Nanobody design against a Brassica OB domain protein

The target is a Replication protein A OB domain-containing protein from Brassica, possibly a single domain of it.

Target sequence: MNITNDTVFADSDLTDDSSFLSLASYNEILDGSVDTKCLIDIIGQAIDIGEVQIIQVHNEDRKRILFRLRDNSGNSLACCLWGRYAEKIEHHREKHVGEDIVCLLRLAKISEFGGEVQITNAFDASLLDLNPTMAEALDFKEKLKNMDLPLAGNEQNDPKKDLLKVADD

Starting nanobody, numbered sequentially rather than by an antibody scheme: QVQLVESGGGLVQSGDSLRLSCTASGRAISYYMPGWYRQAPGKRRELVADIMFDGMLAYADSVKGRFTISRDNTKDTVYLQMNSLKPEDTAVYYCNAFDMRTMQHYWGKGTQVTVSS

A model of the two together, with the target as the first chain:
């Protein structure tokens, strides 16, 4: 049972978002059980975080960051964040070097293409919270701490260093 | 495990066009986000263009309107059409295949493009 009661009697004045948080299952996303036309709330550890890239898409400048979100069972999903969301990840990583990053992304979009899925922000509607402190996030962090998962790879990702290492033919 | 082989580089004059090709083997190019990077002497390797997960095309600001990336998955080939070339486009051009599953980049050996004024 989440912090909220699923049978909460609907009243449009109930606005406590943490009371209505319903986190999507990575397994259900990966096996196609989730309706991709619906926005979702998702929590995960951000791993393998790339550099922010400034690119032209449809003749508009946009910032892009690519990474993976990983659940407590070792499942992961590709994630692409744009604009101010990409900036938030970059800023947090620069300020908190080497720290694990737990992402809560609310109102996220699932894109499916060629049998693969990717998580993105839904334009400017999504809410991104890094290392949040509500009960659901603390529970996630506790479960993550008690798991034997592979190293996250979030330590000191220097964009210059990454480019040099990848470019080393 | 993918292997990438670039071709189509050469010496051209300012204003000319070139078309680069990159053929993938070992694994189908459709498994990756394909792209083109370039590195001029004394500079960092920089993104020129790539094809995103959903087919969206992304370009560096310096090449917008002049370069076009495309692919033909039936031939496991990625192209870079380079029009209105400038001396500042002189660089080694590298084909890249990016694996979103592992966040690994795979590189070709590069092809030289030299644009004389």
């Amino acid at each position: 049972m989440n912090i909220t009661n699923d049978t909460v009697f609907a009243d449009s004045d109930l606005t406590d978002d943490s009371s209505f948080l319903s986190l999507a299952s990575y397994n259900e996303i990966l096996d196609g059980s989730v309706d991709t036309k619906c926005l979702i709330d998702i929590i995960g550890q951000a791993i393998d975080i790339g550099e922010v890239q400034i690119i032209q898409v449809h003749n508009e400048d946009r910032k892009r960051i690519l990474f993976r979100l990983r659940d407590n069972s070792g499942n992961s999903l590709a994630c692409c964040l744009w604009g101010r969301y990409a900036e938030k990840i970059e800023h947090h990583r620069e300020k908190h070097v080497g720290e694990d990053i737990v992402c809560l992304l609310r109102l996220a979009k699932i894109s499916e293409f060629g049998g693969e899925v990717q998580i993105t922000n839904a334009f400017d509607a999504s809410l991104l919270d890094l290392n949040p402190t509500m009960a659901e996030a603390l529970d996630f962090k506790e479960k993550l701490k008690n798991m034997d998962l592979p190293l996250a790879g979030n330590e000191q990702n220097d964009p210059k260093k990454d480019l040099l290492k990848v470019a080393d033919d | 495990q993918v292997q990438l082989v670039e071709s189509g580089g050469g010496l051209v004059q300012s204003g000319d066009s070139l078309r680069l090709s990159c053929t993938a083997s070992g694994r189908a190019i459709s498994y990756y986000m394909p792209g083109w990077y370039r590195q001029a002497p004394g500079k960092r390797r920089e993104l020129v263009a790539d094809i995103m997960f959903d087919g969206m095309l992304a370009y560096a600001d310096s090449v917008k309107g002049r370069f076009t990336i495309s692919r033909d998955n039936t031939k496991d080939t990625v192209y870079l059409q380079m029009n209105s070339l400038k001396p500042e486009d002189t660089a080694v051009y590298y084909c890249n295949a990016f694996d979103m599953r592992t966040m690994q980049h795979y590189w070709g050996k590069g092809t030289q493009v030299t644009v004389s004024s």

Every structure and every statement about binding here comes from prediction, not measurement.

What happens when the starting nanobody, our first parent sequence, takes p.Ala58Glu and p.Tyr59Gln in CDR2 together with p.Met103Leu in CDR3?

Result: Predicted affinity decreases sharply. In the parent, Ala58 rests against target Ile55, Tyr59 makes a backbone hydrogen bond with target Gln56, and Met103 lies across target Asp48, Leu66, Phe67 and Arg68. The candidate cannot be placed reliably on the target, and the blame cannot be divided among its replacements.

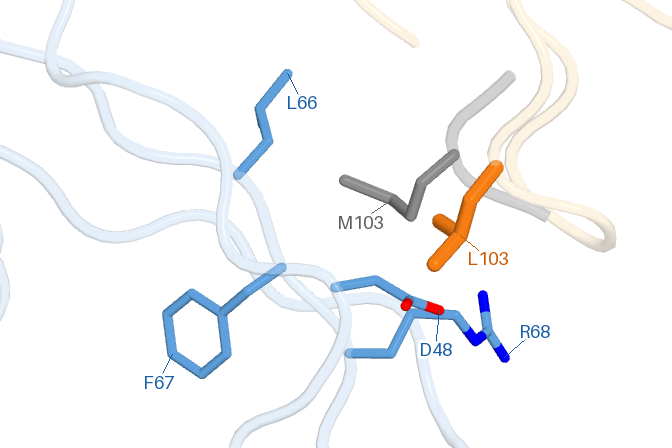
Binder p.Met103Leu, overlaid on the parent's pose near target Asp48, Leu66, Phe67 and Arg68, with the old side chain gray, the new one orange and target residues blue. Each close-up shows one of several predicted models, with close polar atoms joined by dashes; some don't hold up in repeat predictions, and the text doesn't count them.

How does p.Leu57Asn, a polar side chain for a hydrophobic one in CDR2, affect the complex?

Result: It is predicted to destabilize the complex. Binder Leu57 only grazes target Gln56 and Val57, yet with asparagine the binding mode becomes uncertain. Such light contacts do not explain the loss.

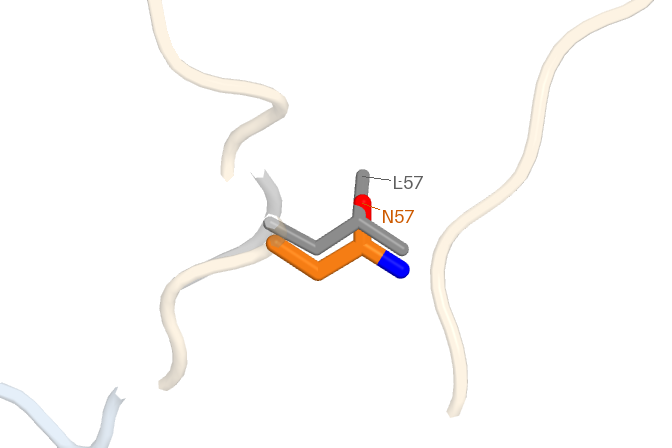
Binder p.Leu57Asn, with no target residue near enough to draw.

What about p.Met103Trp, which puts a large aromatic ring system into CDR3?

Result: Predicted affinity increases, and this candidate becomes the parent sequence. Trp103 keeps methionine's contacts with target Asp48, Leu66, Phe67 and Arg68, and also reaches target Ala78. The broad, rigid indole probably covers this patch more fully than a flexible chain can. The gain comes despite losses elsewhere: binder Asp61 gives up its hydrogen bond to target Gln56, binder Phe98 its contact with target Leu66, and binder Met100 its backbone hydrogen bond to target Arg68.

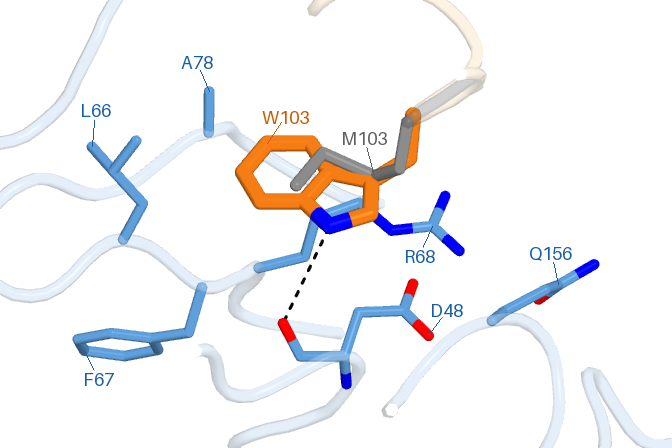
Binder p.Met103Trp among target Asp48, Leu66, Phe67, Arg68 and Ala78.

What follows from p.Tyr59Val, which trades a CDR2 ring for a small branched side chain?

Result: The replacement is predicted to stabilize the complex, and it joins Trp103 in the parent sequence. The hydrogen bond to target Gln56 survives, since it links the backbones and needs no ring. Binder Leu47 now meets target Gln53, and binder Asp61 forms a backbone hydrogen bond with target Ile54, although binder Phe53 loses touch with target Val117. Valine favors an extended backbone, so it may help this stretch of the nanobody line up along the target strand.

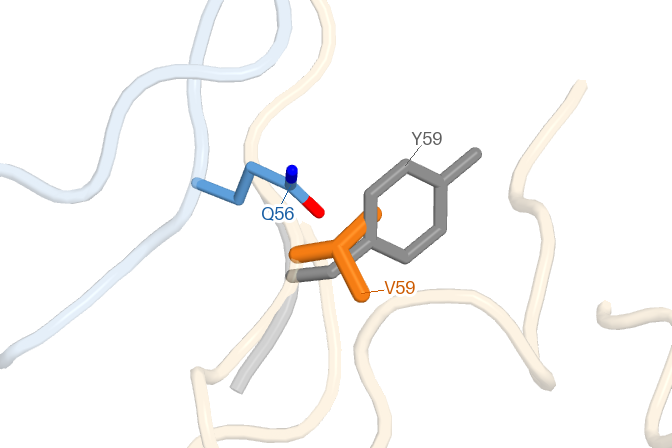
Binder p.Tyr59Val beside target Gln56.

Suppose CDR2 receives p.Asp50Asn, p.Met52Leu and p.Ala58Ile at once: which way does the prediction move?

Result: There is a large decrease in predicted affinity, and no dependable pose. In the parent, Asp50 forms a salt bridge with target Arg64, Met52 lies against target Val57 and Trp82, and Ala58 meets target Ile55. Asparagine removes the charge, while leucine and isoleucine introduce branching. Any of these changes could be responsible.

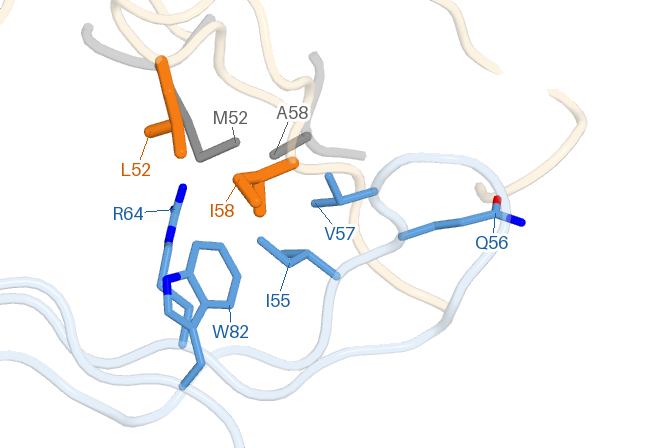
Binder p.Met52Leu and p.Ala58Ile, overlaid on the parent's pose near target Ile55, Val57, Arg64 and Trp82.

How does a candidate fare with p.Met33Ile in CDR1, p.Val59Tyr in CDR2 and p.Trp103Ile in CDR3?

Result: The set is predicted to destabilize the complex severely, leaving its geometry unresolved. It reverses the favorable valine replacement beside target Gln56 and removes the indole that reaches target Ala78, which plausibly accounts for much of the loss. Binder Met33 only brushes target Arg64 and Leu66, and its share is unknown.

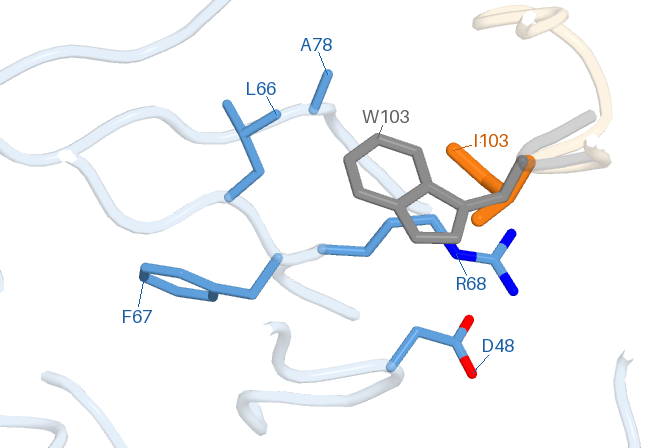
Binder p.Trp103Ile, overlaid on the parent's pose near target Asp48, Leu66, Phe67, Arg68 and Ala78.

What if each residue keeps its chemical class but grows, as with p.Asp54Glu, p.Ala58Leu and p.Val59Ile in CDR2?

Result: Predicted affinity decreases steeply. The parent's Asp54 touches target Phe113, while its Ala58 and Val59 run alongside target Ile55 and Gln56. Added bulk might disturb that fit, though there is no trustworthy structure to show where. Keeping the chemical class does not guarantee keeping the interface.

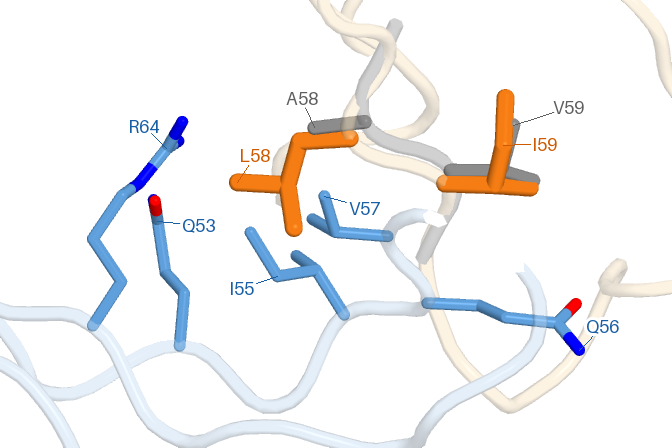
Binder p.Ala58Leu and p.Val59Ile, overlaid on the parent's pose near target Gln53, Ile55, Gln56 and Val57.

What does methionine to tryptophan do in CDR2, as p.Met52Trp?

Result: It is predicted to destabilize the complex greatly, and no convincing arrangement emerges. Binder Met52 fits against target Val57 and Trp82, where its flexible, sulfur-containing chain can adapt to the aromatic surface. A rigid indole is probably too bulky here, although the same exchange helps at binder position 103.

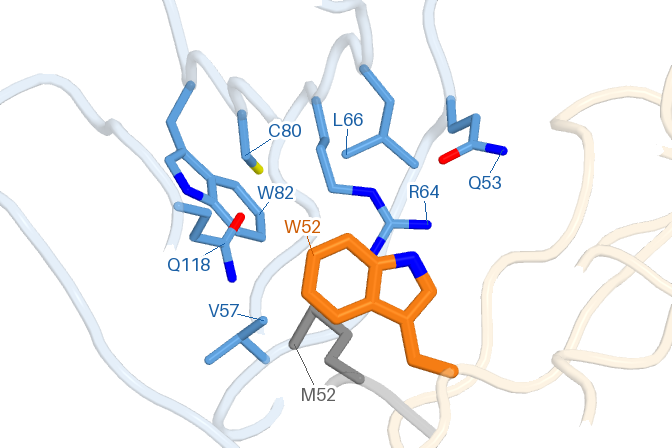
Binder p.Met52Trp with nearby target residues including Val57, Arg64, Leu66 and Trp82.

Which way does p.Ala58Val, a modest enlargement in CDR2, take the design?

Result: Predicted affinity decreases markedly. Alanine offers only a methyl group to target Ile55, and with valine the nanobody finds no well-defined position. Because this replacement stands alone, it shows that binder position 58 is sensitive in itself. A likely reason is that extra bulk pushes apart the backbones that pair next door.

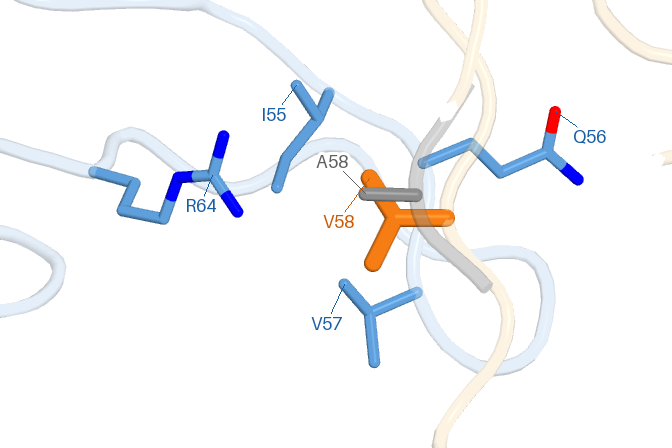
Binder p.Ala58Val near target Ile55, Gln56, Val57 and Arg64.

What should we expect from p.Met52Phe and p.Asp54Leu in CDR2, combined with p.Trp103Ser in CDR3?

Result: Together they are predicted to destabilize the complex strongly. Serine is too small to cover the target patch around Leu66 and Ala78, phenylalanine brings a stiff ring to the site facing target Trp82, and leucine removes a charge beside target Phe113. With the pose in doubt, these remain possible causes that cannot be separated.

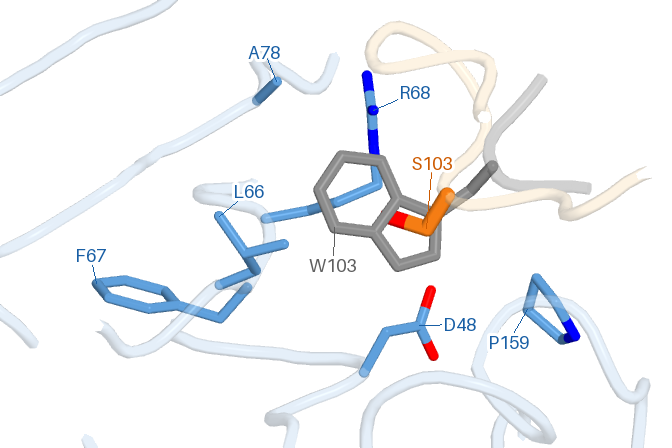
Binder p.Trp103Ser with target Asp48, Leu66, Phe67, Arg68 and Ala78.

How does the complex respond to p.Phe53Ser in CDR2?

Result: Predicted affinity decreases by a wide margin, and the docking becomes unreliable. The parent's Phe53 spreads over target Ser111, Phe113, Glu116 and Gln118. A short polar side chain cannot fill that space, which suggests that the ring serves as an anchor.

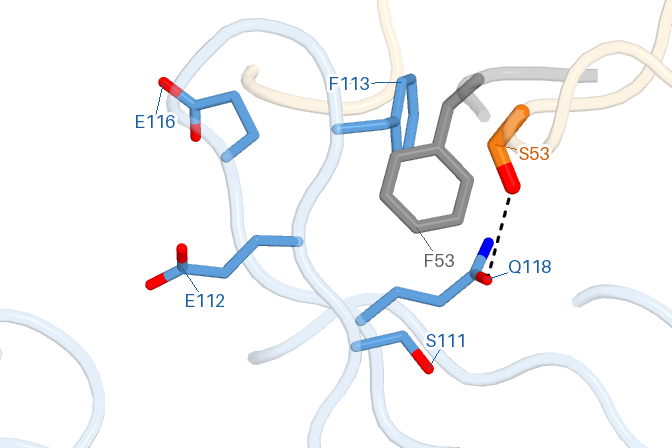
Binder p.Phe53Ser facing target Ser111, Glu112, Phe113, Glu116 and Gln118.

And what of p.Ala58Met, which offers this CDR2 site a flexible, unbranched chain?

Result: Methionine is predicted to destabilize the complex heavily, with no credible binding mode. Since both valine and methionine fare badly on their own, the trouble beside target Ile55 appears to be size more than branching. The combinations carrying glutamate, isoleucine or leucine here agree with that reading.

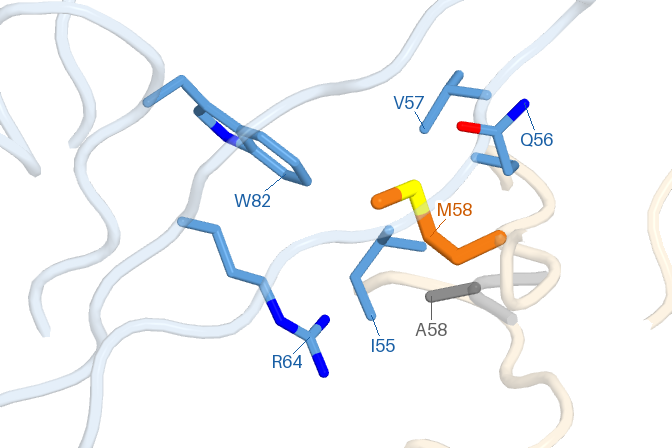
Binder p.Ala58Met near target Ile55, Gln56, Val57, Arg64 and Trp82.

Where do p.Phe53Met and p.Asp54Leu in CDR2, plus p.Gln104Asn in CDR3, lead?

Result: Predicted affinity decreases, and the nanobody shifts on the target. Its Met53 still reaches target Phe113 and Gln118 but lacks the ring's contacts with target Ser111 and Glu116. Binder Leu54 touches target Phe113 just as aspartate does, and binder position 104 makes no lasting contact in either form. Reduced coverage by Met53 is a reasonable suspect, though it is not tested alone.

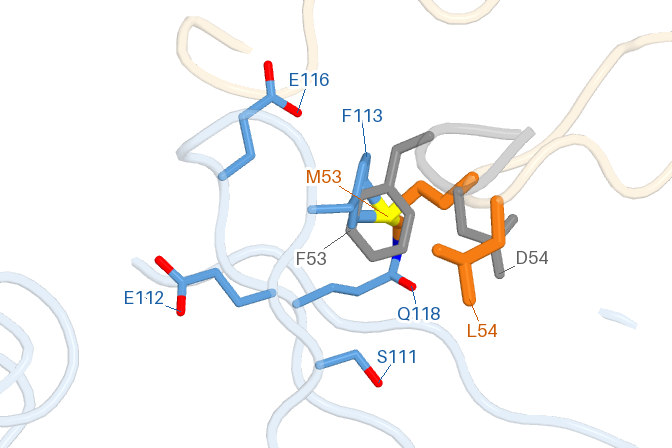
Binder p.Phe53Met and p.Asp54Leu with target Ser111, Glu112, Phe113, Glu116 and Gln118.

What comes of redistributing charge through p.Asp50Ile and p.Leu57Lys in CDR2 and p.Arg101Gly in CDR3?

Result: The decrease in predicted affinity is large, and the candidate has no settled placement. It removes the side chains behind the salt bridges from binder Asp50 to target Arg64 and from binder Arg101 to target Glu116. Lost charge pairing may be the cause, but binder Leu57 has already proved sensitive to replacement too.

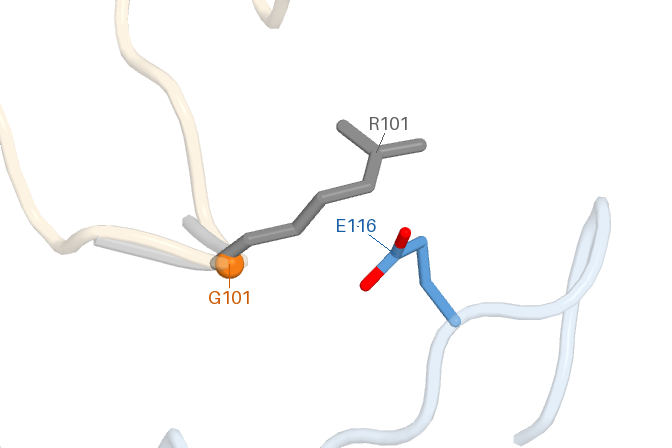
Binder p.Arg101Gly, overlaid on the parent's pose beside target Glu116.

What about another arrangement of charges, p.Asp54Asn and p.Met56Asp in CDR2 with p.Arg101Lys in CDR3?

Result: This combination is predicted to stabilize the complex, and all three replacements enter the parent sequence. Binder Asp56 keeps methionine's contacts with target Val57 and His58 and adds a hydrogen bond to that histidine, a natural partner for a carboxylate. Binder Lys101 preserves the salt bridge to target Glu116, while binder Asn54 retains only a faint contact with target Phe113. The new hydrogen bond may contribute, but this candidate cannot assign the credit.

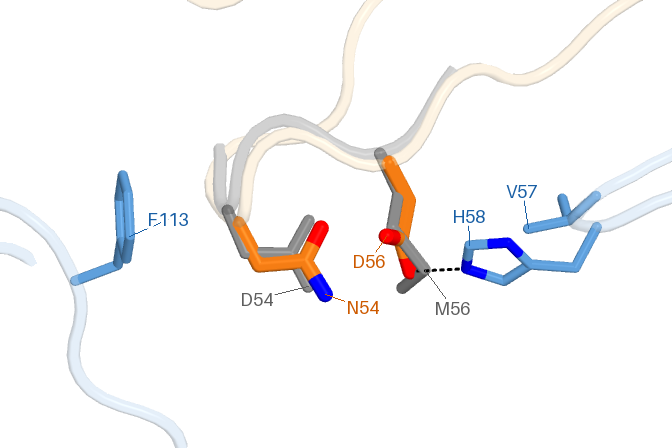
Binder p.Met56Asp and p.Asp54Asn near target Val57, His58 and Phe113.

How does p.Asp56Ser, a shorter and neutral polar residue in CDR2, compare?

Result: Predicted affinity decreases. Serine loses the hydrogen bond and only skims target Val57 and His58. This supports a role for aspartate at binder position 56, although it does not distinguish reach from charge.

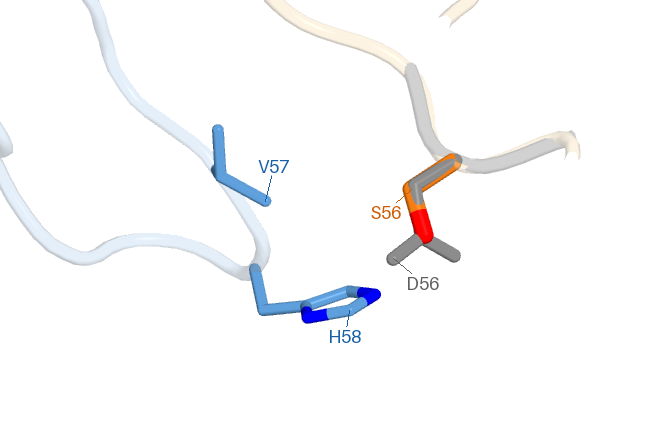
Binder p.Asp56Ser beside target Val57 and His58, with the parent overlaid on the candidate's pose.

What happens when one aromatic residue replaces another in CDR3, with p.Trp103Tyr?

Result: Tyrosine is predicted to destabilize the complex greatly. It still lies against target Asp48, Leu66, Phe67 and Arg68, and even hydrogen bonds to the backbone of Asp48 and Leu66, but it no longer reaches target Ala78. The indole's breadth and shape seem to matter more than the added hydrogen bonds, which must compete with bonds to water.

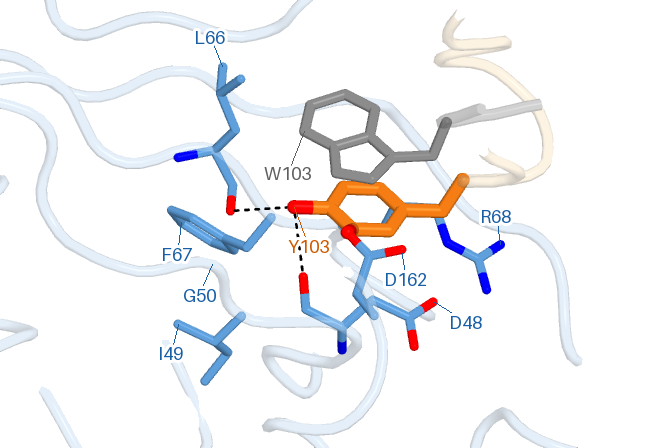
Binder p.Trp103Tyr with nearby target residues including Asp48, Leu66, Phe67 and Arg68.

The best design overall carries p.Asp54Asn, p.Met56Asp, p.Tyr59Val, p.Arg101Lys and p.Met103Trp. Its predicted affinity is far above that of the starting nanobody, and its interface is modelled with confidence.

Final sequence: QVQLVESGGGLVQSGDSLRLSCTASGRAISYYMPGWYRQAPGKRRELVADIMFNGDLAVADSVKGRFTISRDNTKDTVYLQMNSLKPEDTAVYYCNAFDMKTWQHYWGKGTQVTVSS

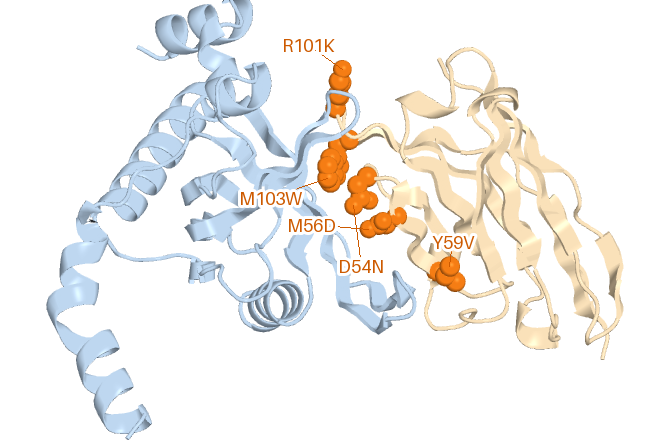
The whole final complex, with the target pale blue, the binder pale orange and side chains that differ from the start as orange spheres.

What, then, does this target want from a binder? The predictions favor broad aromatic side chains at binder positions 103 and 53: tryptophan over target Asp48, Leu66, Phe67, Arg68 and Ala78, and phenylalanine on the surface around target Phe113. They also favor a flexible Met52 against target Trp82, a tiny Ala58 against target Ile55, and Val59 pairing its backbone with target Gln56.

Around these contacts, the favored design pairs binder Asp50 with target Arg64, binder Asp56 with target His58, and a positive residue at binder position 101 with target Glu116. The modelled framework takes part as well, although no candidate tests it: its Arg44 and Lys64 form salt bridges with target Glu51 and Asp61, and its Leu47 and Asp61 meet target Gln53 and Ile54, respectively.

On the binder, the predictions argue against enlarging Ala58, putting a bulky ring at position 52, shrinking Phe53 or Trp103, shortening Asp56 to serine, or making Leu57 polar. They also lean toward keeping the charges at positions 50 and 101, though those are removed only alongside other replacements.